# Substitutions in a nanobody directed at an Actinomadura protein

The target was an Immunity protein 35 domain-containing protein from Actinomadura, possibly represented by a single domain: MDAMKHETTAPVSDEEFQRGRLAALGRAVEELTPLRAVVQQPADQGLILYVTRAYNSDIRETVSCRRHRDGWWFFYEWGDPICLADDTMRAARHVASIMGIRI

The starting binder was a nanobody (VHH) of 119 residues: EVQLVESGGGLVQPGGSLRLSCAASGRTFEIYRNGWFRQAPGQEREFVALIRVAYGSTDYSDSAKGRFTISRDNAKNTVYLQMNSLKPEDTGVYFCAAKSVGDNNKKYWGQGTQVTVSS

Structure prediction before any mutation:
């Protein structure tokens, strides 16, 4: 009767984890700012969060999520680290700051 | 399309200062981000500092924060890295980088300038 213990989810893949962290960051950015944030996976790249101004701006930032030291971290495009990926609010505030948004 | 030329490297004693310059030419009006990276012997190239052209916001590596300052002269299309309180660990080749809107996120690199901090 209770032979199965599938109530817990299987371990998520790295891609599923990265997508979840980037989506959470994107939601935090949109909650705090008028910026738009969308997770995409360009054909020749990994998962990327694109952050742009809402009304058509060529100025954008990108964020990736990857293993670094003892955890998962957010990074800007040039490899500059932001913070641990579990601290989405800290990352969102940093993104806002570099995009010229005071919060 | 965009060409970058660094200058200002050299030999300096610990505690000294250097100012690096990076002159950009070509399609410079599309540059939206400038930065500096460095590469020590036997190490991978690492981020040092960046500046975003539109808003002037900056970011620094932990090792550069408080000692280095990136700035940009928009009229001259020139980016500077002021390096103070230099340490032997700052030794390496310093590369200027730029990112341009019109080139599909292409990153441009200069040739590098050597910085050596030694007694």
């Amino acid at each position: 009767m209770d032979a199965m213990k599938h109530e817990t989810t299987a371990p998520v893949s790295d891609e599923e984890f990265q997508r979840g962290r980037l989506a959470a960051l994107g939601r935090a950015v949109e909650e705090l700012t008028p910026l738009r944030a969308v997770v995409q996976q360009p054909a020749d790249q990994g998962l990327i969060l694109y952050v742009t101004r809402a009304y058509n701006s060529d100025i954008r930032e990108t964020v990736s999520c990857r293993r670094h030291r003892d955890g998962w971290w957010f990074f800007y495009e040039w490899g500059d680290p932001i913070c641990l990926a579990d601290d989405t609010m800290r990352a969102a505030r940093h993104v806002a700051s570099i995009m010229g948004i005071r919060i | 399309e965009v060409q970058l030329v660094e200058s200002g490297g050299g030999l300096v004693q610990p505690g000294g200062s250097l100012r690096l310059s990076c002159a950009a030419s070509g399609r410079t009006f599309e540059i939206y981000r400038n930065g500096w990276f460095r590469q020590a012997p036997g190490q991978e190239r690492e981020f040092v500092a960046l500046i975003r052209v539109a808003y002037g916001s900056t970011d620094y590596s932990d090792s550069a924060k408080g000692r280095f300052t990136i700035s940009r002269d928009n009229a001259k299309n020139t980016v500077y890295l002021q390096m103070n309180s230099l340490k032997p660990e700052d030794t390496g080749v310093y590369f200027c980088a730029a990112k341009s809107v019109g080139d599909n996120n292409k990153k441009y690199w200069g040739q590098g300038t050597q910085v050596t901090v030694s007694s």

The site centred on target Trp78, in a loop with the acidic Glu77 and Asp80. It extended across target Glu61, on a strand, to a helix ending in Ile98 and Met99. All three binding loops of the nanobody (CDR1, CDR2 and CDR3) met this surface, as did framework residues Phe37 and Phe47.

Every structure and outcome described here came from computation, and no binding was measured. Residues are numbered sequentially along each chain, without an antibody numbering scheme. All substitutions were in the binder, and each design was made from, and compared with, the best design so far.

## Target Trp78 and the acidic residues around it

Design 1 introduced p.Lys107Trp in CDR3, and its predicted affinity was lower. Binder Lys107 had lain against target Trp78, whereas the variant could not be placed reliably on the target. A flexible, positive side chain may have suited this acidic neighbourhood better than a rigid, bulky ring.

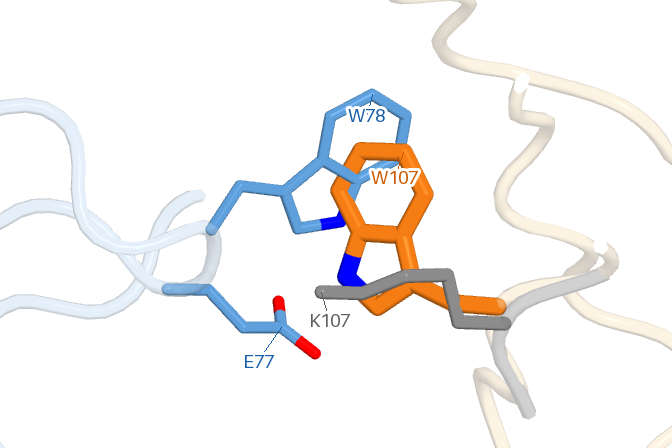
The p.Lys107Trp variant is laid onto the earlier pose near target Glu77 and Trp78, with the old side chain gray, the new one orange and target residues blue. Dashes in these pictures mark polar contacts in a single prediction; the description keeps to bonds found in a majority of the models.

In design 2, p.Gly35Val in CDR1 lowered predicted affinity. Binder Gly35 had only grazed target Trp78, and with valine the binding arrangement became uncertain. Because glycine has no side chain, it may have left room that the target's ring needed.

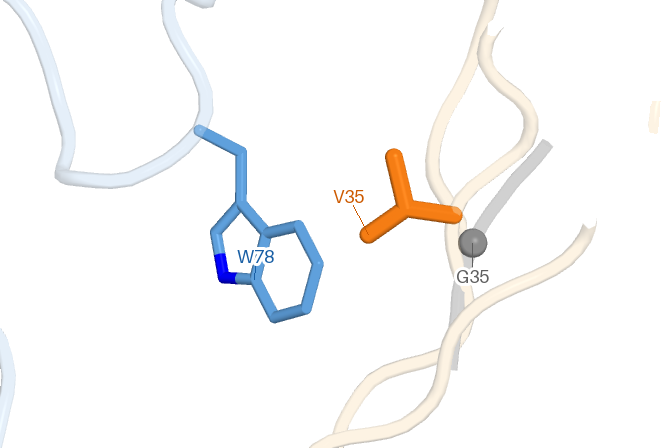
The p.Gly35Val substitution is shown beside target Trp78.

Design 3 paired p.Arg52Glu with p.Tyr55Asn in CDR2, and predicted affinity fell. Binder Arg52 had formed a salt bridge with target Glu61 and rested against Ile98. Binder Tyr55 had hydrogen-bonded to target Arg53 and covered Met99 and Gly100. No dependable complex emerged for the variant. Charge repulsion from target Glu61 and loss of the aromatic ring were both plausible causes.

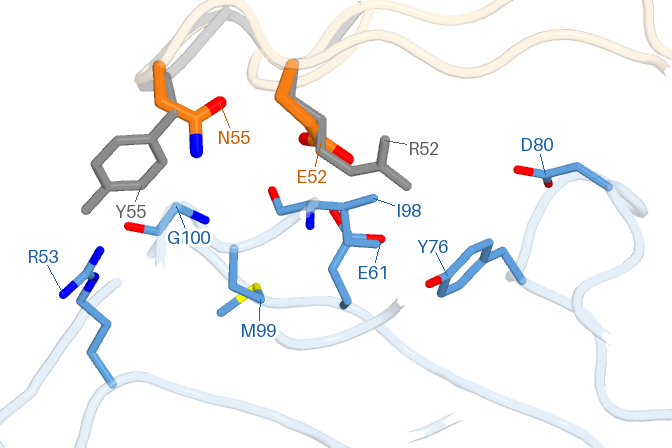
The p.Arg52Glu and p.Tyr55Asn variant is laid onto the earlier pose near target Arg53, Glu61, Ile98 and Met99.

With p.Arg33Lys in CDR1, design 4 had higher predicted affinity and became the best design so far. Binder Arg33 had bridged to target Glu61 and lain against Trp78. Lysine preserved those contacts and added a salt bridge to target Glu77. Its compact charged tip apparently fitted between the acidic groups better than arginine's broad, flat one.

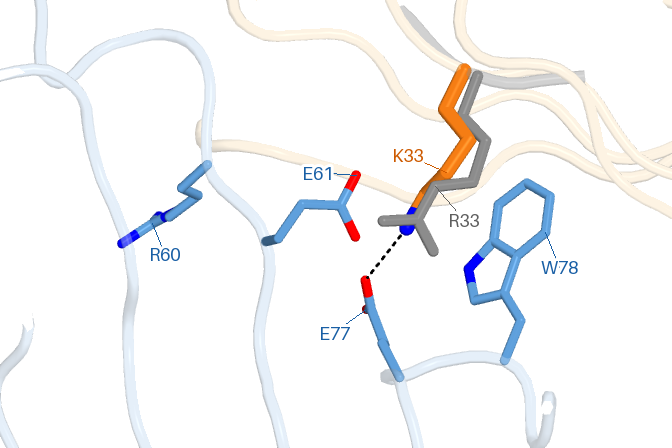
The p.Arg33Lys substitution is shown among target Arg60, Glu61, Glu77 and Trp78.

## CDR2, the target helix and neighbouring contacts

Design 5 combined p.Tyr55Arg and p.Ser57Lys, giving lower predicted affinity. Neither new side chain engaged the target consistently, so the contacts of binder Tyr55 and the light touch of Ser57 on target Ile98 disappeared. The nanobody shifted: its Lys33 exchanged target Glu61 and Glu77 for Asp80, and its Phe47 left Asp80, while its Tyr32 reached Glu61 and Ile98. Long, positive side chains probably suited the nonpolar helix end poorly, especially with target Arg53 nearby.

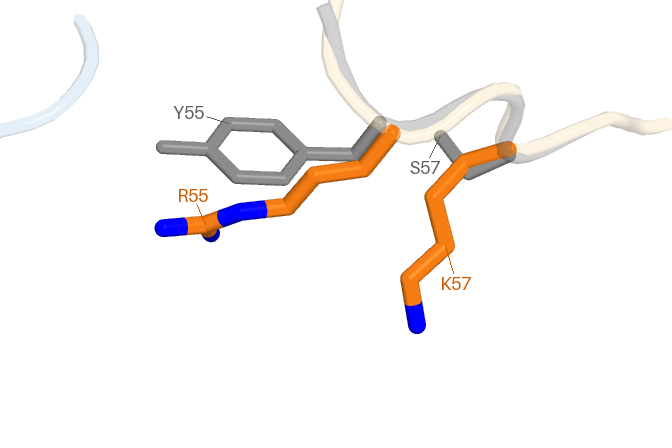
The p.Tyr55Arg and p.Ser57Lys substitutions are shown with the old binder laid onto the new pose and no target residue close enough to draw.

Design 6 carried p.Ser57Thr and, in CDR3, p.Lys99Ser. Predicted affinity was higher, and both were kept. Binder Thr57 brushed target Ser97 as well as Ile98. Binder Lys99 had bridged to target Glu77 and lain along Trp78, whereas serine hydrogen-bonded to Trp78. That salt bridge was evidently dispensable, perhaps because binder Lys33 now served the same glutamate, but neither substitution could be credited separately.

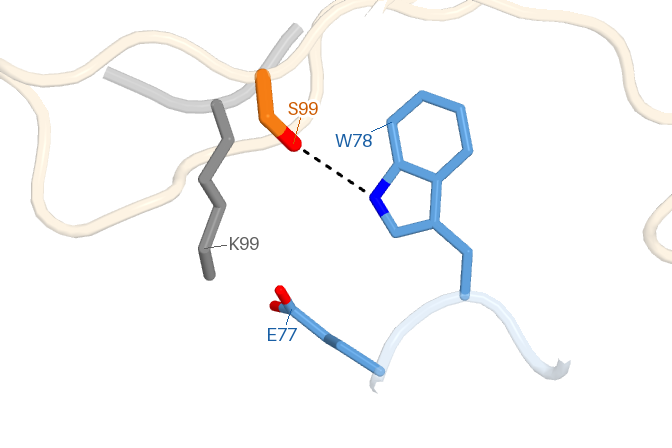
The p.Lys99Ser substitution is shown near target Glu77 and Trp78.

Predicted affinity was lower for design 7, which carried p.Tyr55Phe alone. The ring still covered target Met99 and Gly100, but without its hydroxyl it could not hydrogen-bond to Arg53. That bond seemed useful in this setting, and a new one from binder Asn105 to target Arg60 apparently did not compensate.

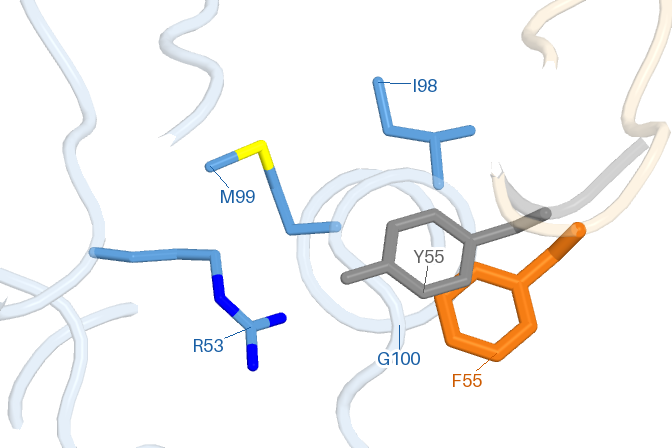
The p.Tyr55Phe substitution is shown near target Arg53, Ile98, Met99 and Gly100.

In design 8, p.Tyr55Asp made predicted affinity far lower. Aspartate might in principle have paired with target Arg53, but the complex could no longer be modelled with confidence. The milder effect of phenylalanine suggested that the ring over target Met99 and Gly100 mattered more than the hydroxyl, and that a short, charged group was a poor replacement.

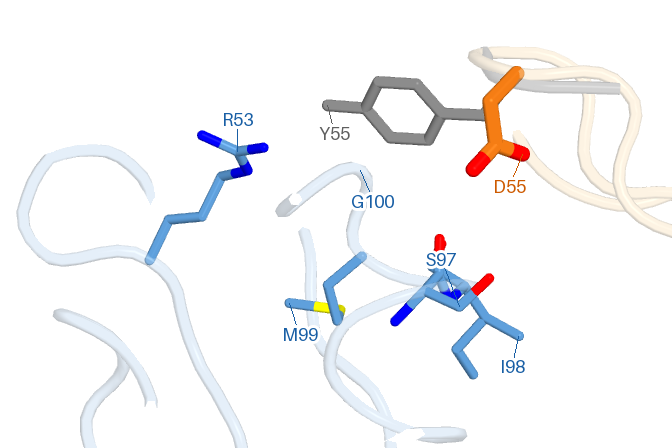
The p.Tyr55Asp variant is laid onto the earlier pose near target Arg53, Ile98, Met99 and Gly100.

Design 9 joined p.Arg52Val to p.Asn105Trp in CDR3, and its predicted affinity was much lower. Binder Arg52 had by now bridged to target Glu61 and Asp80 while leaning on Ile98, and binder Asn105 had only skimmed target Asp58 and Arg60. The variant's position was unresolved. Valine could supply neither arginine's charge nor its reach, a likely explanation, although the bulky tryptophan may have contributed.

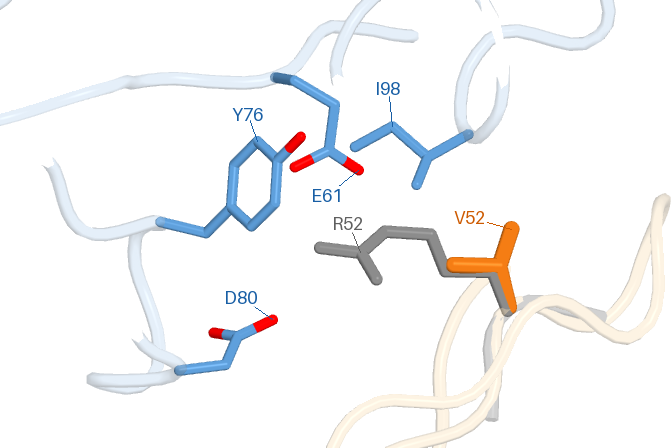
The p.Arg52Val variant is laid onto the earlier pose near target Glu61, Tyr76, Asp80 and Ile98.

Design 10 brought together p.Tyr32Asn, p.Leu50Ile, p.Thr57Pro and p.Ala97Gly, with far lower predicted affinity. Binder Leu50 and Ala97 had both pressed against target Trp78. Binder Tyr32 had lightly touched target Arg60 and Glu77, and Thr57 the helix. No trustworthy placement was found. Reshaping the pocket for target Trp78 or constraining CDR2 with proline could each have done harm.

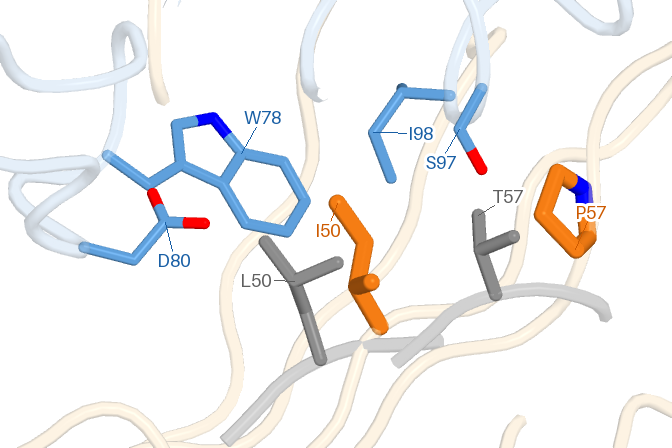
The p.Leu50Ile and p.Thr57Pro substitutions are shown near target Trp78, Asp80, Ser97 and Ile98.

## CDR3 and the pocket for target Trp78

The single substitution p.Ser99Gly left design 11 with much lower predicted affinity. Binder Ser99 had hydrogen-bonded to target Trp78, which glycine scarcely reached. Removing the side chain may also have opened a gap beside the ring or loosened the base of CDR3.

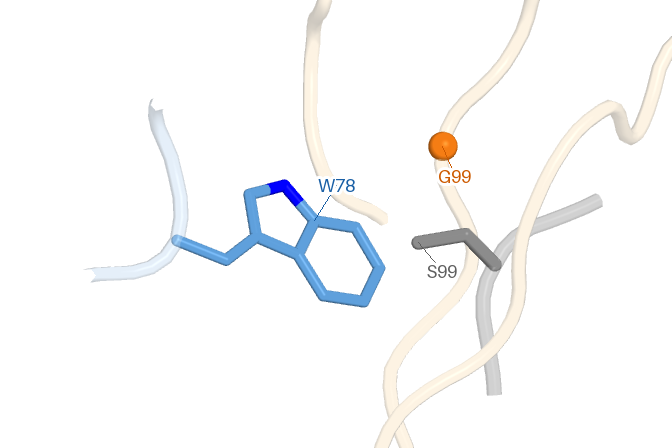
The p.Ser99Gly substitution is shown beside target Trp78.

Design 12, with p.Tyr32Pro and p.Leu50Phe, had far lower predicted affinity. Proline lost the faint contacts of binder Tyr32 with target Arg60 and Glu77. Binder Phe50 touched target Trp78, as leucine had, and also Asp80, but the nanobody moved. Its Phe47 slid from target Trp78 to Pro81, and hydrogen bonds from its Ser99 to target Trp78 and its Asp62 to target His68 broke. The larger ring may have crowded the pocket, or proline may have distorted CDR1.

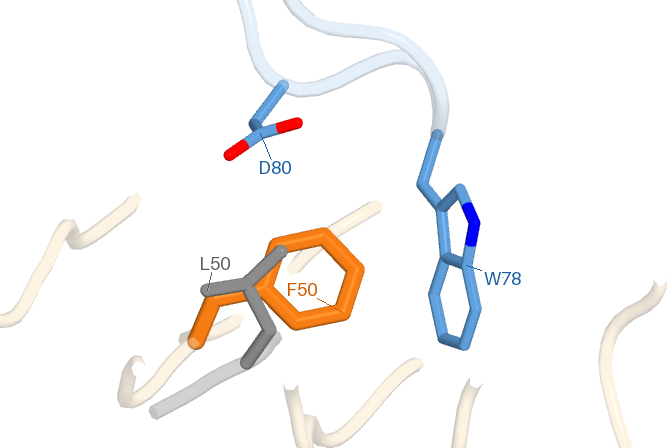
The p.Leu50Phe substitution is shown near target Trp78 and Asp80.

In design 13, p.Ser100Gly in CDR3 raised predicted affinity and was carried forward. Neither residue made lasting contact with the target, so the effect was presumably indirect, perhaps through glycine's backbone freedom. Binder Tyr32 settled against target Ile59 and Glu61 and hydrogen-bonded to the latter. Binder Ser99 lost its hydrogen bond to target Trp78, suggesting that this bond alone did not account for design 11.

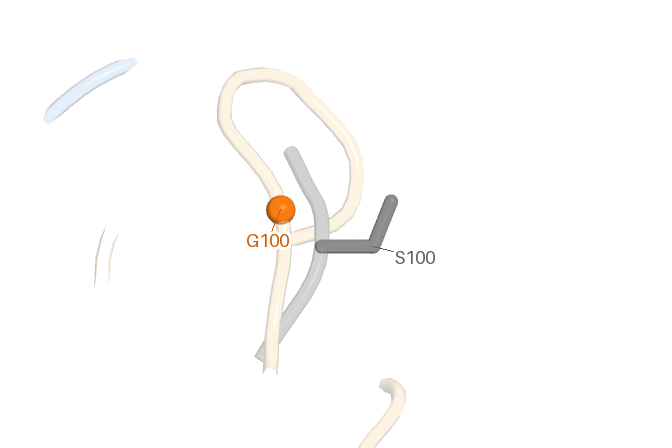
The p.Ser100Gly substitution is shown with no target residue close enough to draw.

Design 14 combined p.Tyr55Phe, p.Asp59Gly, p.Asn105Tyr and p.Lys107Arg. With higher predicted affinity, it became the best design so far. Binder Phe55 again gave up the bond to target Arg53, but now touched Ile59 as well as Met99 and Gly100. Binder Gly59 removed a negative charge from beside target Asp80, against which binder Leu50 now rested.

In CDR3, Tyr105 turned a glancing contact into close packing against target Tyr50 and Arg60, with a hydrogen bond to Tyr50. Binder Arg107 stayed against target Trp78 and added a salt bridge to Glu77. No substitution could take sole credit, and since p.Tyr55Phe alone had lowered predicted affinity, it may simply have been tolerated here.

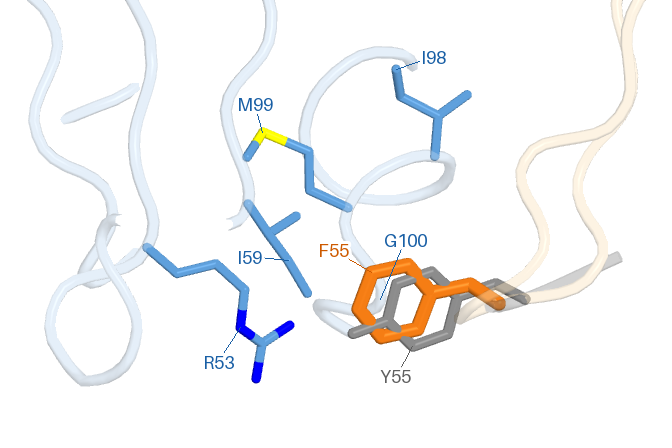
The p.Tyr55Phe substitution is shown near target Arg53, Ile59, Ile98, Met99 and Gly100.

## The rim near target Asp80 and Ile98, and CDR1

Design 15 introduced p.Thr57Ala and p.Gly59Asp, and predicted affinity dropped. Alanine still lay against target Ile98, as threonine had, but aspartate put a like charge back beside target Asp80, probably causing repulsion. Farther away, binder Tyr105 left target Tyr50, and binder Asn104 lost its hydrogen bond to the backbone of target Arg60.

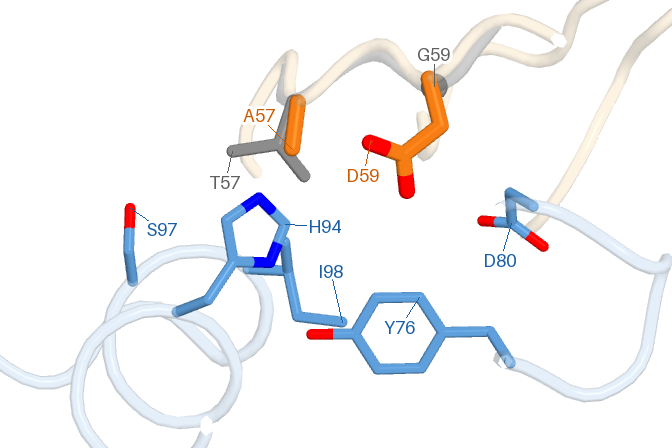
The p.Gly59Asp and p.Thr57Ala substitutions are shown near target Tyr76, Asp80 and Ile98.

For design 16, which paired p.Thr57Ser with p.Gly59Asp, predicted affinity was lower. Serine, lacking threonine's methyl group, made only slight contact with target Ile98. Binder Asp59 again crowded target Asp80, and the salt bridge from binder Arg107 to target Glu77 disappeared. The shared aspartate pointed to repulsion, although both designs had also lost Thr57.

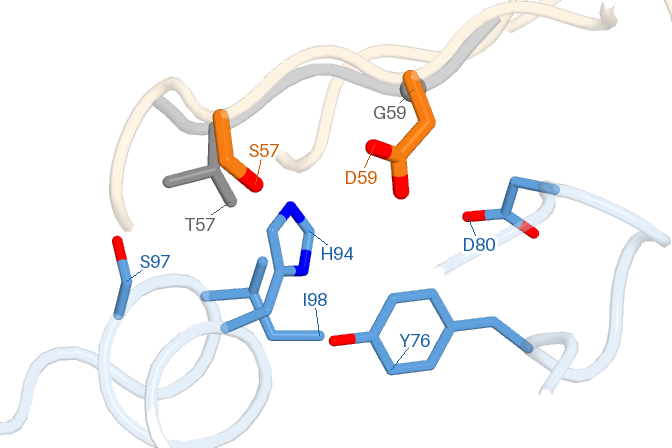
The p.Gly59Asp and p.Thr57Ser substitutions are shown near target Asp80, Ser97 and Ile98.

Design 17 contained p.Glu30Ser, p.Thr57Ala, p.Gly59Asp and p.Val101Leu, and showed far lower predicted affinity. Binder positions 57 and 59 behaved as in design 15, the same CDR3 hydrogen bonds were lost, and position 30 remained away from the target. Binder Leu101 met target Asp58 more loosely than valine had, and a backbone hydrogen bond between binder Gly102 and that aspartate vanished. Disturbance of the CDR3 tip may have explained the larger fall, though p.Glu30Ser could not be excluded.

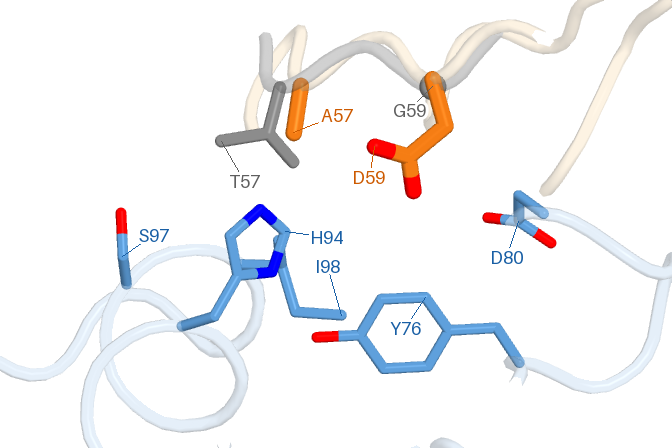
The p.Gly59Asp and p.Thr57Ala substitutions are shown near target Asp80, His94 and Ile98.

With p.Asn34Met in CDR1, design 18 had essentially unchanged predicted affinity and was not adopted. Both side chains were marginal to target Trp78. Binder Lys33 lost its salt bridge to target Glu61, and binder Asn104 and Tyr105 lost their hydrogen bonds to target Arg60 and Tyr50. The contacts did not explain the neutral outcome, which cautioned against reading much into any single lost bond.

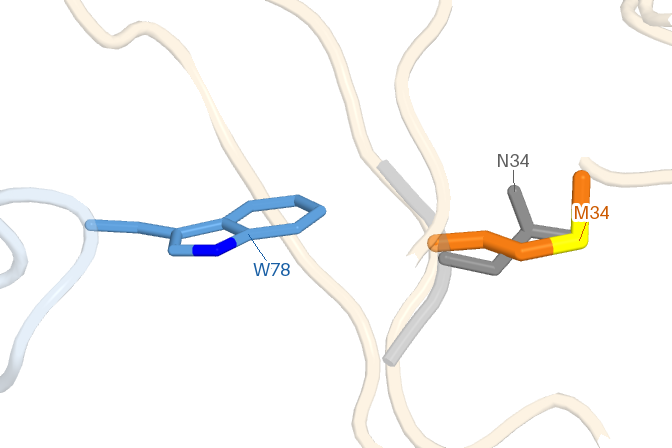
The p.Asn34Met substitution is shown near target Trp78.

## The whole interface

Design 14 was the best overall, with a confidently modelled interface and far higher predicted affinity than the starting nanobody. It carried p.Arg33Lys, p.Tyr55Phe, p.Ser57Thr, p.Asp59Gly, p.Lys99Ser, p.Ser100Gly, p.Asn105Tyr and p.Lys107Arg.

Its sequence was: EVQLVESGGGLVQPGGSLRLSCAASGRTFEIYKNGWFRQAPGQEREFVALIRVAFGTTGYSDSAKGRFTISRDNAKNTVYLQMNSLKPEDTGVYFCAASGVGDNYKRYWGQGTQVTVSS

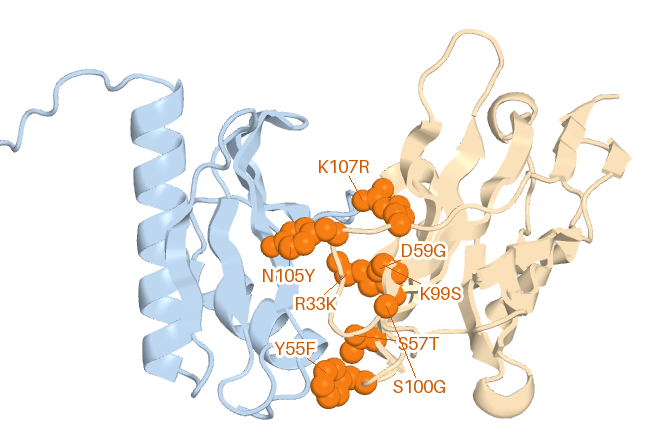
The final complex is shown with the target pale blue, the binder pale orange and side chains that differ from the start as orange spheres.

## What this target wants from a binder

The predictions favored a close-fitting pocket for target Trp78, lined by binder Phe37, Phe47, Leu50 and Ala97, with glycine at 35 and serine at 99. Around it they favored positive side chains: binder Lys33 for target Glu61 and Glu77, Arg52 for Glu61 and Asp80, and Arg107 for Glu77.

At the edges, the favored binder had an aromatic ring at 55 over target Met99 and Gly100, threonine at 57 against Ile98, and tyrosines at 32 and 105 near target Glu61 and Tyr50, respectively. Glycine at binder position 100 helped without touching the target, while Val101 and Gly102 held the CDR3 tip against target Asp58. Of these preferences, those at 52, 57, 105 and 107, among others, rested wholly or partly on combined substitutions and were less certain.

The predictions argued against extra bulk around target Trp78, a charged residue in place of the ring at binder position 55, loss of the positive charge at 52, and an acidic residue at 59 facing target Asp80.